The target is the cell shape determination protein CcmA from Acetobacter.

Target sequence: MSQSDQKPKKPSIIIGRGSYTPDMVLKAPLAVEIEGVVTNSTIEASDINLHPGGTASGTLTASVVVVEGLLEKAVVKADQIFISDTAEVSDCEIEVPNAEGLQISAIAKLYGKVTFTMPPRKQSAAKA

Starting binder design: GYKFELEFNEEGNEPTPTLTVTKIPEEEGEEGEEVDEEEYRKMLRNMKRLMRIAEYNIKERKKQ

Every structure described here, and every gain, loss or lack of change in binding, is a computed estimate, not a measurement.

## Round 1: E7G, I24M, E31S

In the starting design, E7 on the first strand only grazes the target's G112 and K113. I24, on the second strand, rests against the target's P120, while E31 sits in a loop with no lasting contact. Is it correct to say that the variant with all three substitutions outperforms this design in binding the target?

Incorrect; it is predicted to underperform, so the starting design remains the current lead. The model finds no placement it can trust, so no new contacts can be read. One possible factor is the glycine at position 7, which is more flexible than glutamate and may loosen the strand, but the three changes cannot be separated.

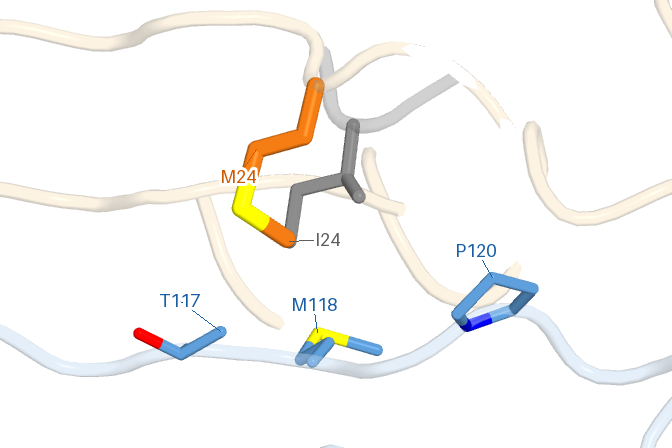
Close-up of I24M, with the old side chain in gray, the new one in orange and the target's T117, M118 and P120 in blue. Dashes in these pictures mark polar contacts in a single prediction; the text goes by what most predictions agree on, which may be fewer bonds.

## Round 2: F4Y, E5R, F8L

All three positions lie on the binder's first strand. F4 pairs with the target's F116 through a backbone H-bond and its ring touches M118. E5 forms a salt bridge with the target's K113. F8 nestles against the target's L110, Y111 and V114, with a backbone H-bond to G112. Does changing all three reduce binding to the target?

Yes, predicted binding falls by a large margin, and the starting design stays in the lead. The modelled complex has no dependable arrangement. E5R probably contributes, since it puts a positive charge where a negative one had faced the target's lysine, though the round cannot say how much each substitution costs.

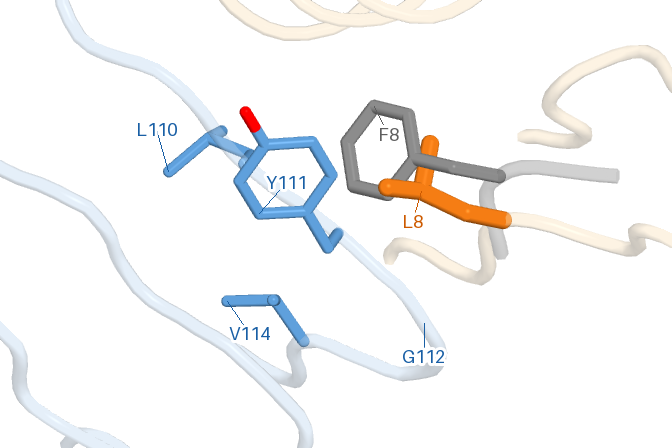
Close-up of F8L, with the target's L110, Y111, G112 and V114.

## Round 3: Y2F, L6W, G29R

Y2 and L6 are also on the first strand. Y2 makes a backbone H-bond with the target's M118; L6 makes one with V114 and lays its side chain on F116. G29 is in a loop, away from the target. Does the variant carrying Y2F, L6W and G29R bind the target less well than the current lead?

Yes, much less well, according to the prediction, and the lead is unchanged. Again the model does not settle on a reliable pose. Tryptophan is far bulkier than leucine and may not fit in the space L6 occupies, but the other two substitutions could share the blame.

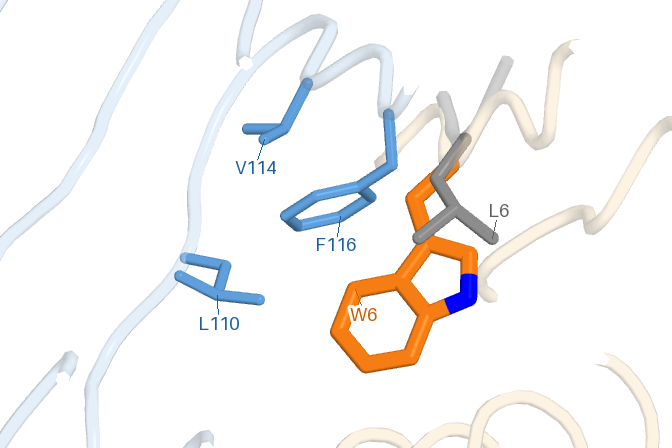
Close-up of L6W, with the target's L110, V114 and F116.

## Round 4: R49Y

R49 is on the binder's helix, where its side chain forms an H-bond to the backbone of the target's I104. Is it correct to say that the R49Y variant outperforms the current lead?

Incorrect; it is expected to bind less well, and the starting design is kept. Y49 keeps the H-bond to I104 and also packs against that residue. The binder shifts as a whole: Y56 and N57 gain contacts with the target's A106, A108 and L110, while L6, F8 and E39 lose contacts with F116, V114 and A99. With gains and losses on both sides, the contacts do not explain the drop.

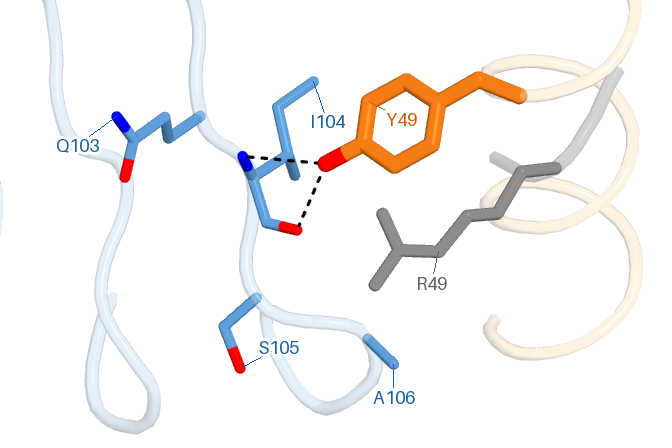
Close-up of R49Y, with the target's Q103, I104, S105 and A106.

## Round 5: L6Y

Here L6 changes alone. Its backbone pairs with the target's V114 and its side chain covers F116. Does L6Y reduce binding to the target?

Yes, the predicted loss is large, and the lead does not move. No trustworthy pose emerges, so the contacts of Y6 are unknown. Tyrosine is larger than leucine and carries a polar hydroxyl, which may make it a poor substitute against F116 in this version of the binder.

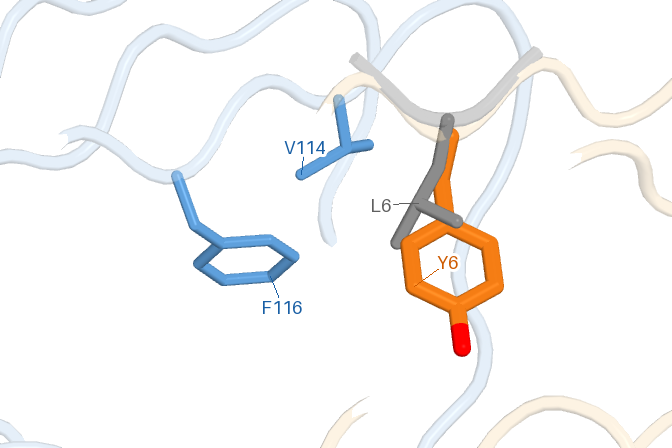
Close-up of L6Y, with the target's V114 and F116.

## Round 6: F4L, L6D, F8D

This round returns to three first-strand residues whose side chains touch the target: F4 on M118, L6 on F116, and F8 on L110, Y111 and V114. Each also has a backbone H-bond to the target. Does the triple variant bind less well than the current lead?

Yes, far less well by prediction, so the starting design still leads. The model gives no reliable complex. Two aspartates bring negative charge to a surface that had been covered by greasy side chains, which is a likely reason for the loss, although F4L changes at the same time.

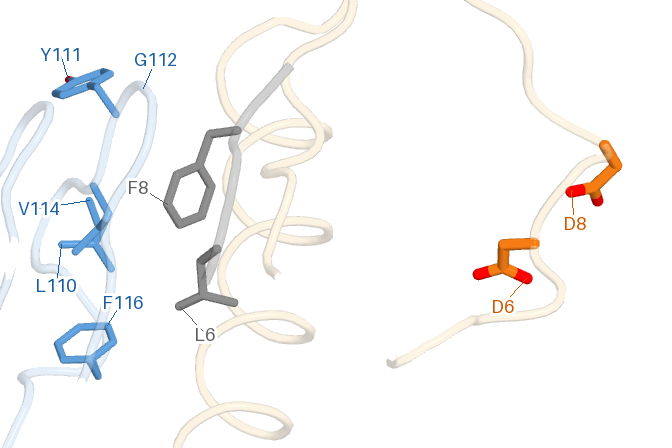
Close-up of L6D and F8D, with the variant laid onto the earlier design's pose and the target's L110, Y111, G112, V114 and F116.

## Round 7: V35Q

V35 sits in the loop leading into the helix, only brushing the target's R121. Is it correct to say that the V35Q variant outperforms the current lead?

Incorrect; its predicted performance is on par, and the starting design is retained. Q35 now packs against R121, and E39 reaches the target's N98, while L50 lets go of L110. Polar glutamine is at ease beside a charged arginine, but the small gains and the loss may simply cancel.

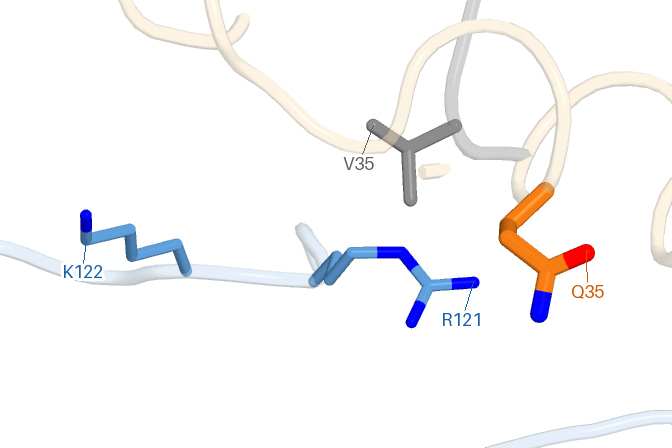
Close-up of V35Q, with the target's R121 and K122.

## Round 8: G32P

G32 is another loop residue, with no lasting contact to the target. Does G32P reduce binding?

Yes, the model predicts weaker binding, and the lead stays as it was. The pose is too uncertain to read contacts from. As G32 was not touching the target, the likelier cause is within the binder: proline is rigid where glycine is flexible, which may disturb the loop.

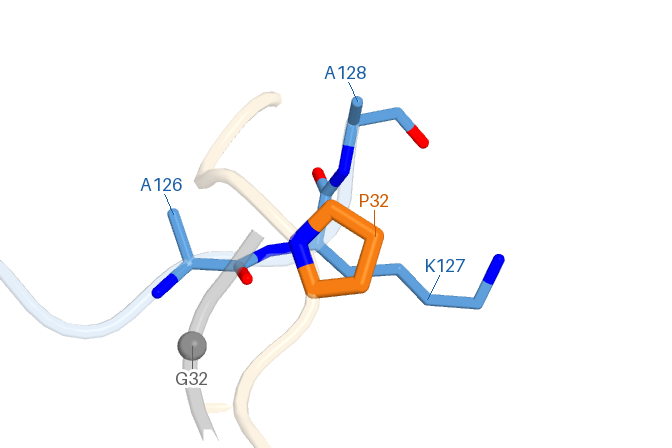
Close-up of G32P, with the variant laid onto the earlier design's pose and the target's A126, K127 and A128.

## Round 9: E27D, D36K, R49K

E27 and D36 are loop residues without steady target contacts. R49, on the helix, has its side-chain H-bond to the backbone of the target's I104. Does this triple variant bind the target less well than the current lead?

No, just as well, as far as the prediction can tell, and the lead is not replaced. K49 loses the H-bond, and none of the three new residues holds a steady contact. Elsewhere V35 moves onto the target's M118 and L50 leaves F116. Lysine keeps the positive charge that tyrosine lacked in round 4, which may be why position 49 tolerates it, though its companions could be masking a cost.

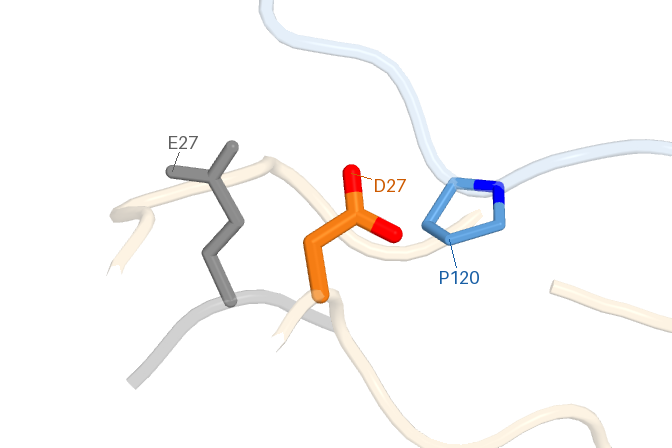
Close-up of E27D, with the old binder laid onto the new pose and the target's P120.

## Round 10: E7Q, M43Y, M47F

E7 lightly touches the target's G112 and K113. On the helix, M43 packs against the target's A99, L102 and M118, and M47 against F116. Is it correct to say that changing all three gives a variant that outperforms the current lead?

Incorrect; it is predicted to fall far short, and the starting design holds its place. No dependable pose is found. Aromatic rings are bulkier and stiffer than methionine and may not fit between helix and target, but the round does not isolate either one.

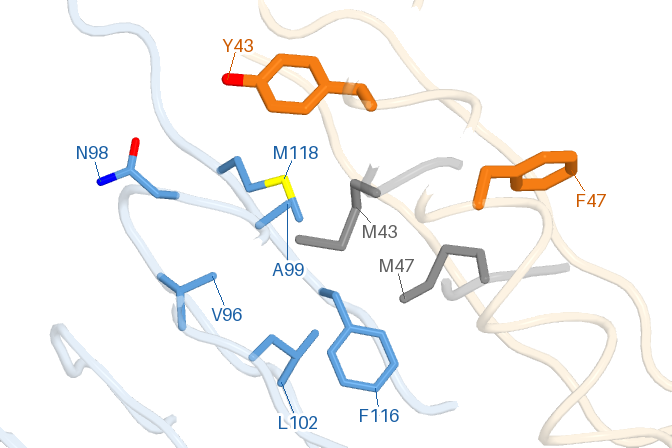
Close-up of M43Y and M47F, with the target's V96, N98, A99, L102, F116 and M118.

## Round 11: R41K, N46L, M47R

All three residues are on the helix. R41 has no steady target contact, N46 only skims the target's A99 and L102, and M47 packs against F116. Does this set of substitutions reduce binding?

No, it increases predicted binding, and this variant becomes the current lead. L46 now packs against the target's L102 and M118, while R47 has no steady contact. The pose shifts: E7 gains K113, R49 bonds to the backbone of L102 and I53 meets I104, while L6, F8 and E39 give up contacts with F116, V114 and A99. A greasy leucine suits L102 and M118 better than polar asparagine does, so N46L is a plausible contributor, not a proven one.

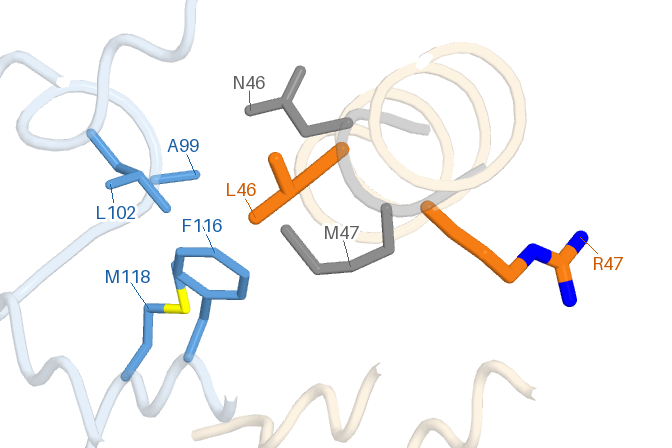
Close-up of N46L and M47R, with the target's A99, L102, F116 and M118.

## Round 12: G1M

G1, at the very start of the chain, lies lightly beside the target's M118, P119 and P120. Does the G1M variant bind the target less well than the new lead?

Yes, much less well by prediction, so the round 11 design stays in front. Yet M1 packs against T117, P119 and P120, and M43 gains M118; the only listed loss is I24's contact with P120. The contacts do not account for so large a drop. Crowding by a side chain much bigger than glycine's is possible.

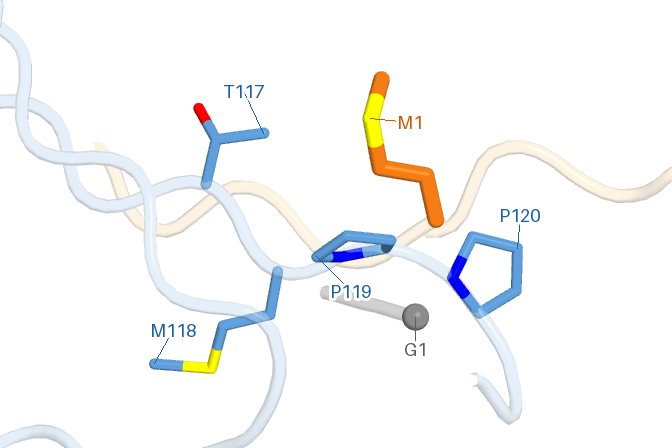
Close-up of G1M, with the target's T117, M118, P119 and P120.

## Round 13: P17A

P17 is on the second strand, out of steady contact with the target. Is it correct to say that the P17A variant outperforms the current lead?

Correct; it is predicted to bind better, and it takes over as the lead. A17 does not touch the target either, and no other contact changes, so the interface offers no explanation. The benefit may come from the binder's own fold, as rigid proline often sits awkwardly in a strand and alanine does not.

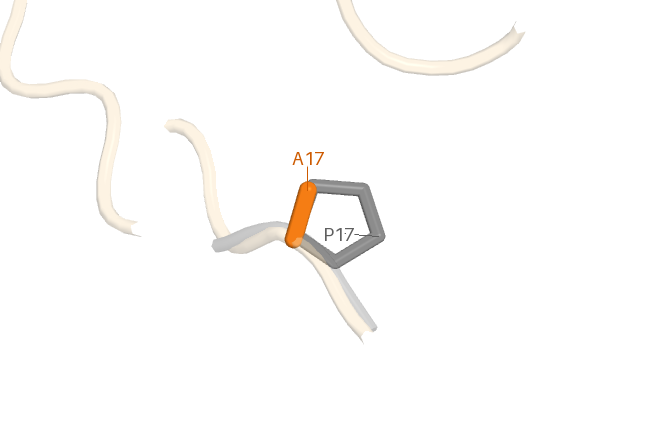
Close-up of P17A, with no target residue near enough to be drawn.

## Round 14: L6Y

The substitution from round 5 is now made in the new lead. Here L6 still has its backbone H-bond with the target's V114, but its side chain no longer packs on F116. Does L6Y reduce binding this time?

No, predicted binding holds, though without a gain, so L6 is kept. Y6 retains the backbone bond, packs on L110 and V114, and its side chain forms an H-bond to the backbone of L110. K42 also gains E100, but F8 leaves L110, and R61 loses its contacts with L110 and Y111. With no packing on F116 to give up, the swap may cost less than before.

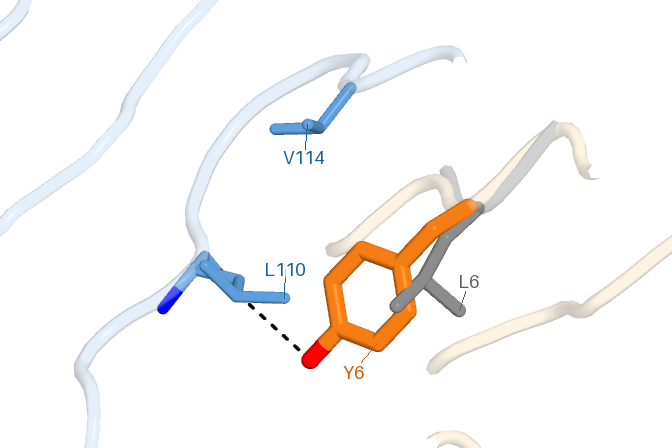
Close-up of L6Y, with the target's L110 and V114.

## Round 15: F4M

In the lead, F4 bonds to the target's F116 through its backbone and packs its ring on F116 and M118. Does the F4M variant bind less well?

No, just as well by prediction, and the lead is unchanged. M4 keeps the backbone bond but loses the side-chain packing, while K42 gains contact with E100. Methionine is still greasy, which may help it pass here.

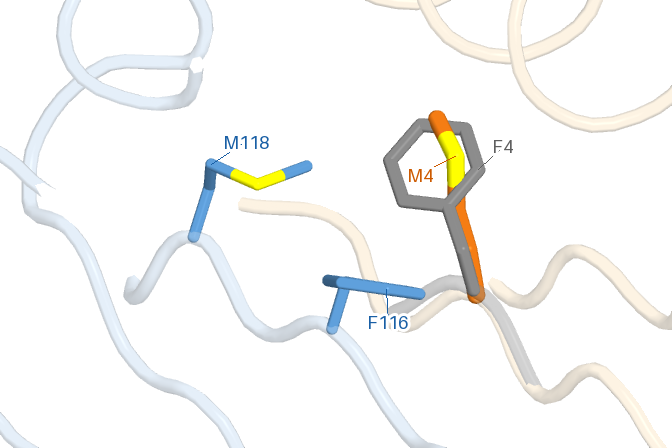
Close-up of F4M, with the target's F116 and M118.

## Round 16: Y2T, I24V, P25V

Y2 makes its backbone H-bond with the target's M118, I24 packs on P120, and P25 barely reaches P120. Is it correct to say that changing all three outperforms the current lead?

Incorrect; the modelled performance is on par, and the lead is kept. T2 keeps the backbone bond, V24 still packs on P120 and V25 stays at its edge. K42 gains E100 and M43 gains M118, while F4 lets go of F116. Valine is greasy like isoleucine, which probably helps preserve the contact at position 24.

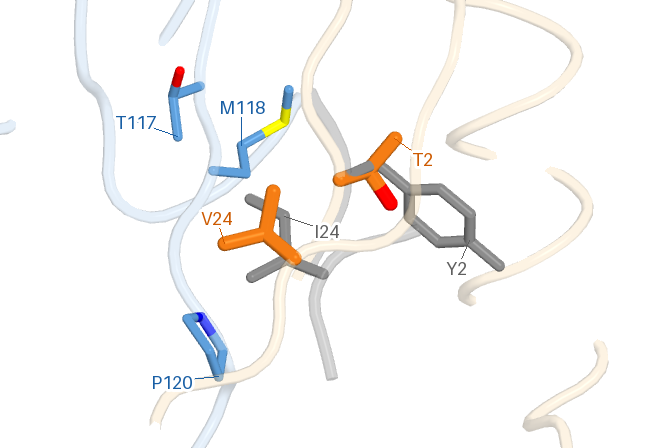
Close-up of Y2T and I24V, with the target's T117, M118 and P120.

## Where does this leave the design?

The best design overall is the round 13 lead, which carries R41K, N46L, M47R and P17A. It is predicted to bind far better than the starting design.

Final design: GYKFELEFNEEGNEPTATLTVTKIPEEEGEEGEEVDEEEYKKMLRLRKRLMRIAEYNIKERKKQ

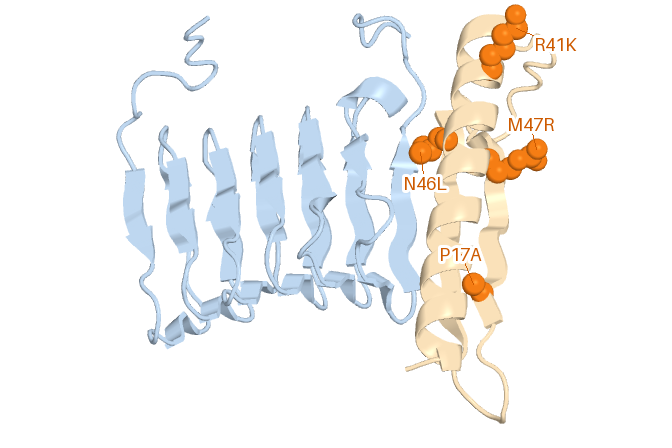
The whole final complex, with the target in pale blue, the binder in pale orange and the side chains that differ from the start as orange spheres.

## What does this target want from a binder?

The predictions favor a first strand that pairs with the target's own strand: the backbones of Y2, F4, L6 and F8 bond to M118, F116, V114 and G112. Because those bonds come from the backbone, some side chains can vary. Methionine passes at position 4, and threonine at 2 within a neutral group. Position 6 depends on its surroundings, as tyrosine fails in the starting design but is neutral in the later lead. Keeping 6 and 8 greasy looks prudent, since the group that put acids there does badly.

At position 5, a negative charge suits the target's K113; the reversal to arginine appears only in a failing group. On the helix, greasy residues at 46, 50 and 53 suit L102, M118, F116, I104, A106 and L110. K42 pairs with E100. At 49, a positive charge seems safer than tyrosine, though lysine was tested only in company. At 24, a greasy residue covers P120.

What should be avoided? The clearest single warnings are methionine at position 1 and proline at 32. Bulky aromatics at 43 and 47 are suspect, but were never tested alone. And P17A is a reminder that a residue touching nothing on the target can still matter to the prediction.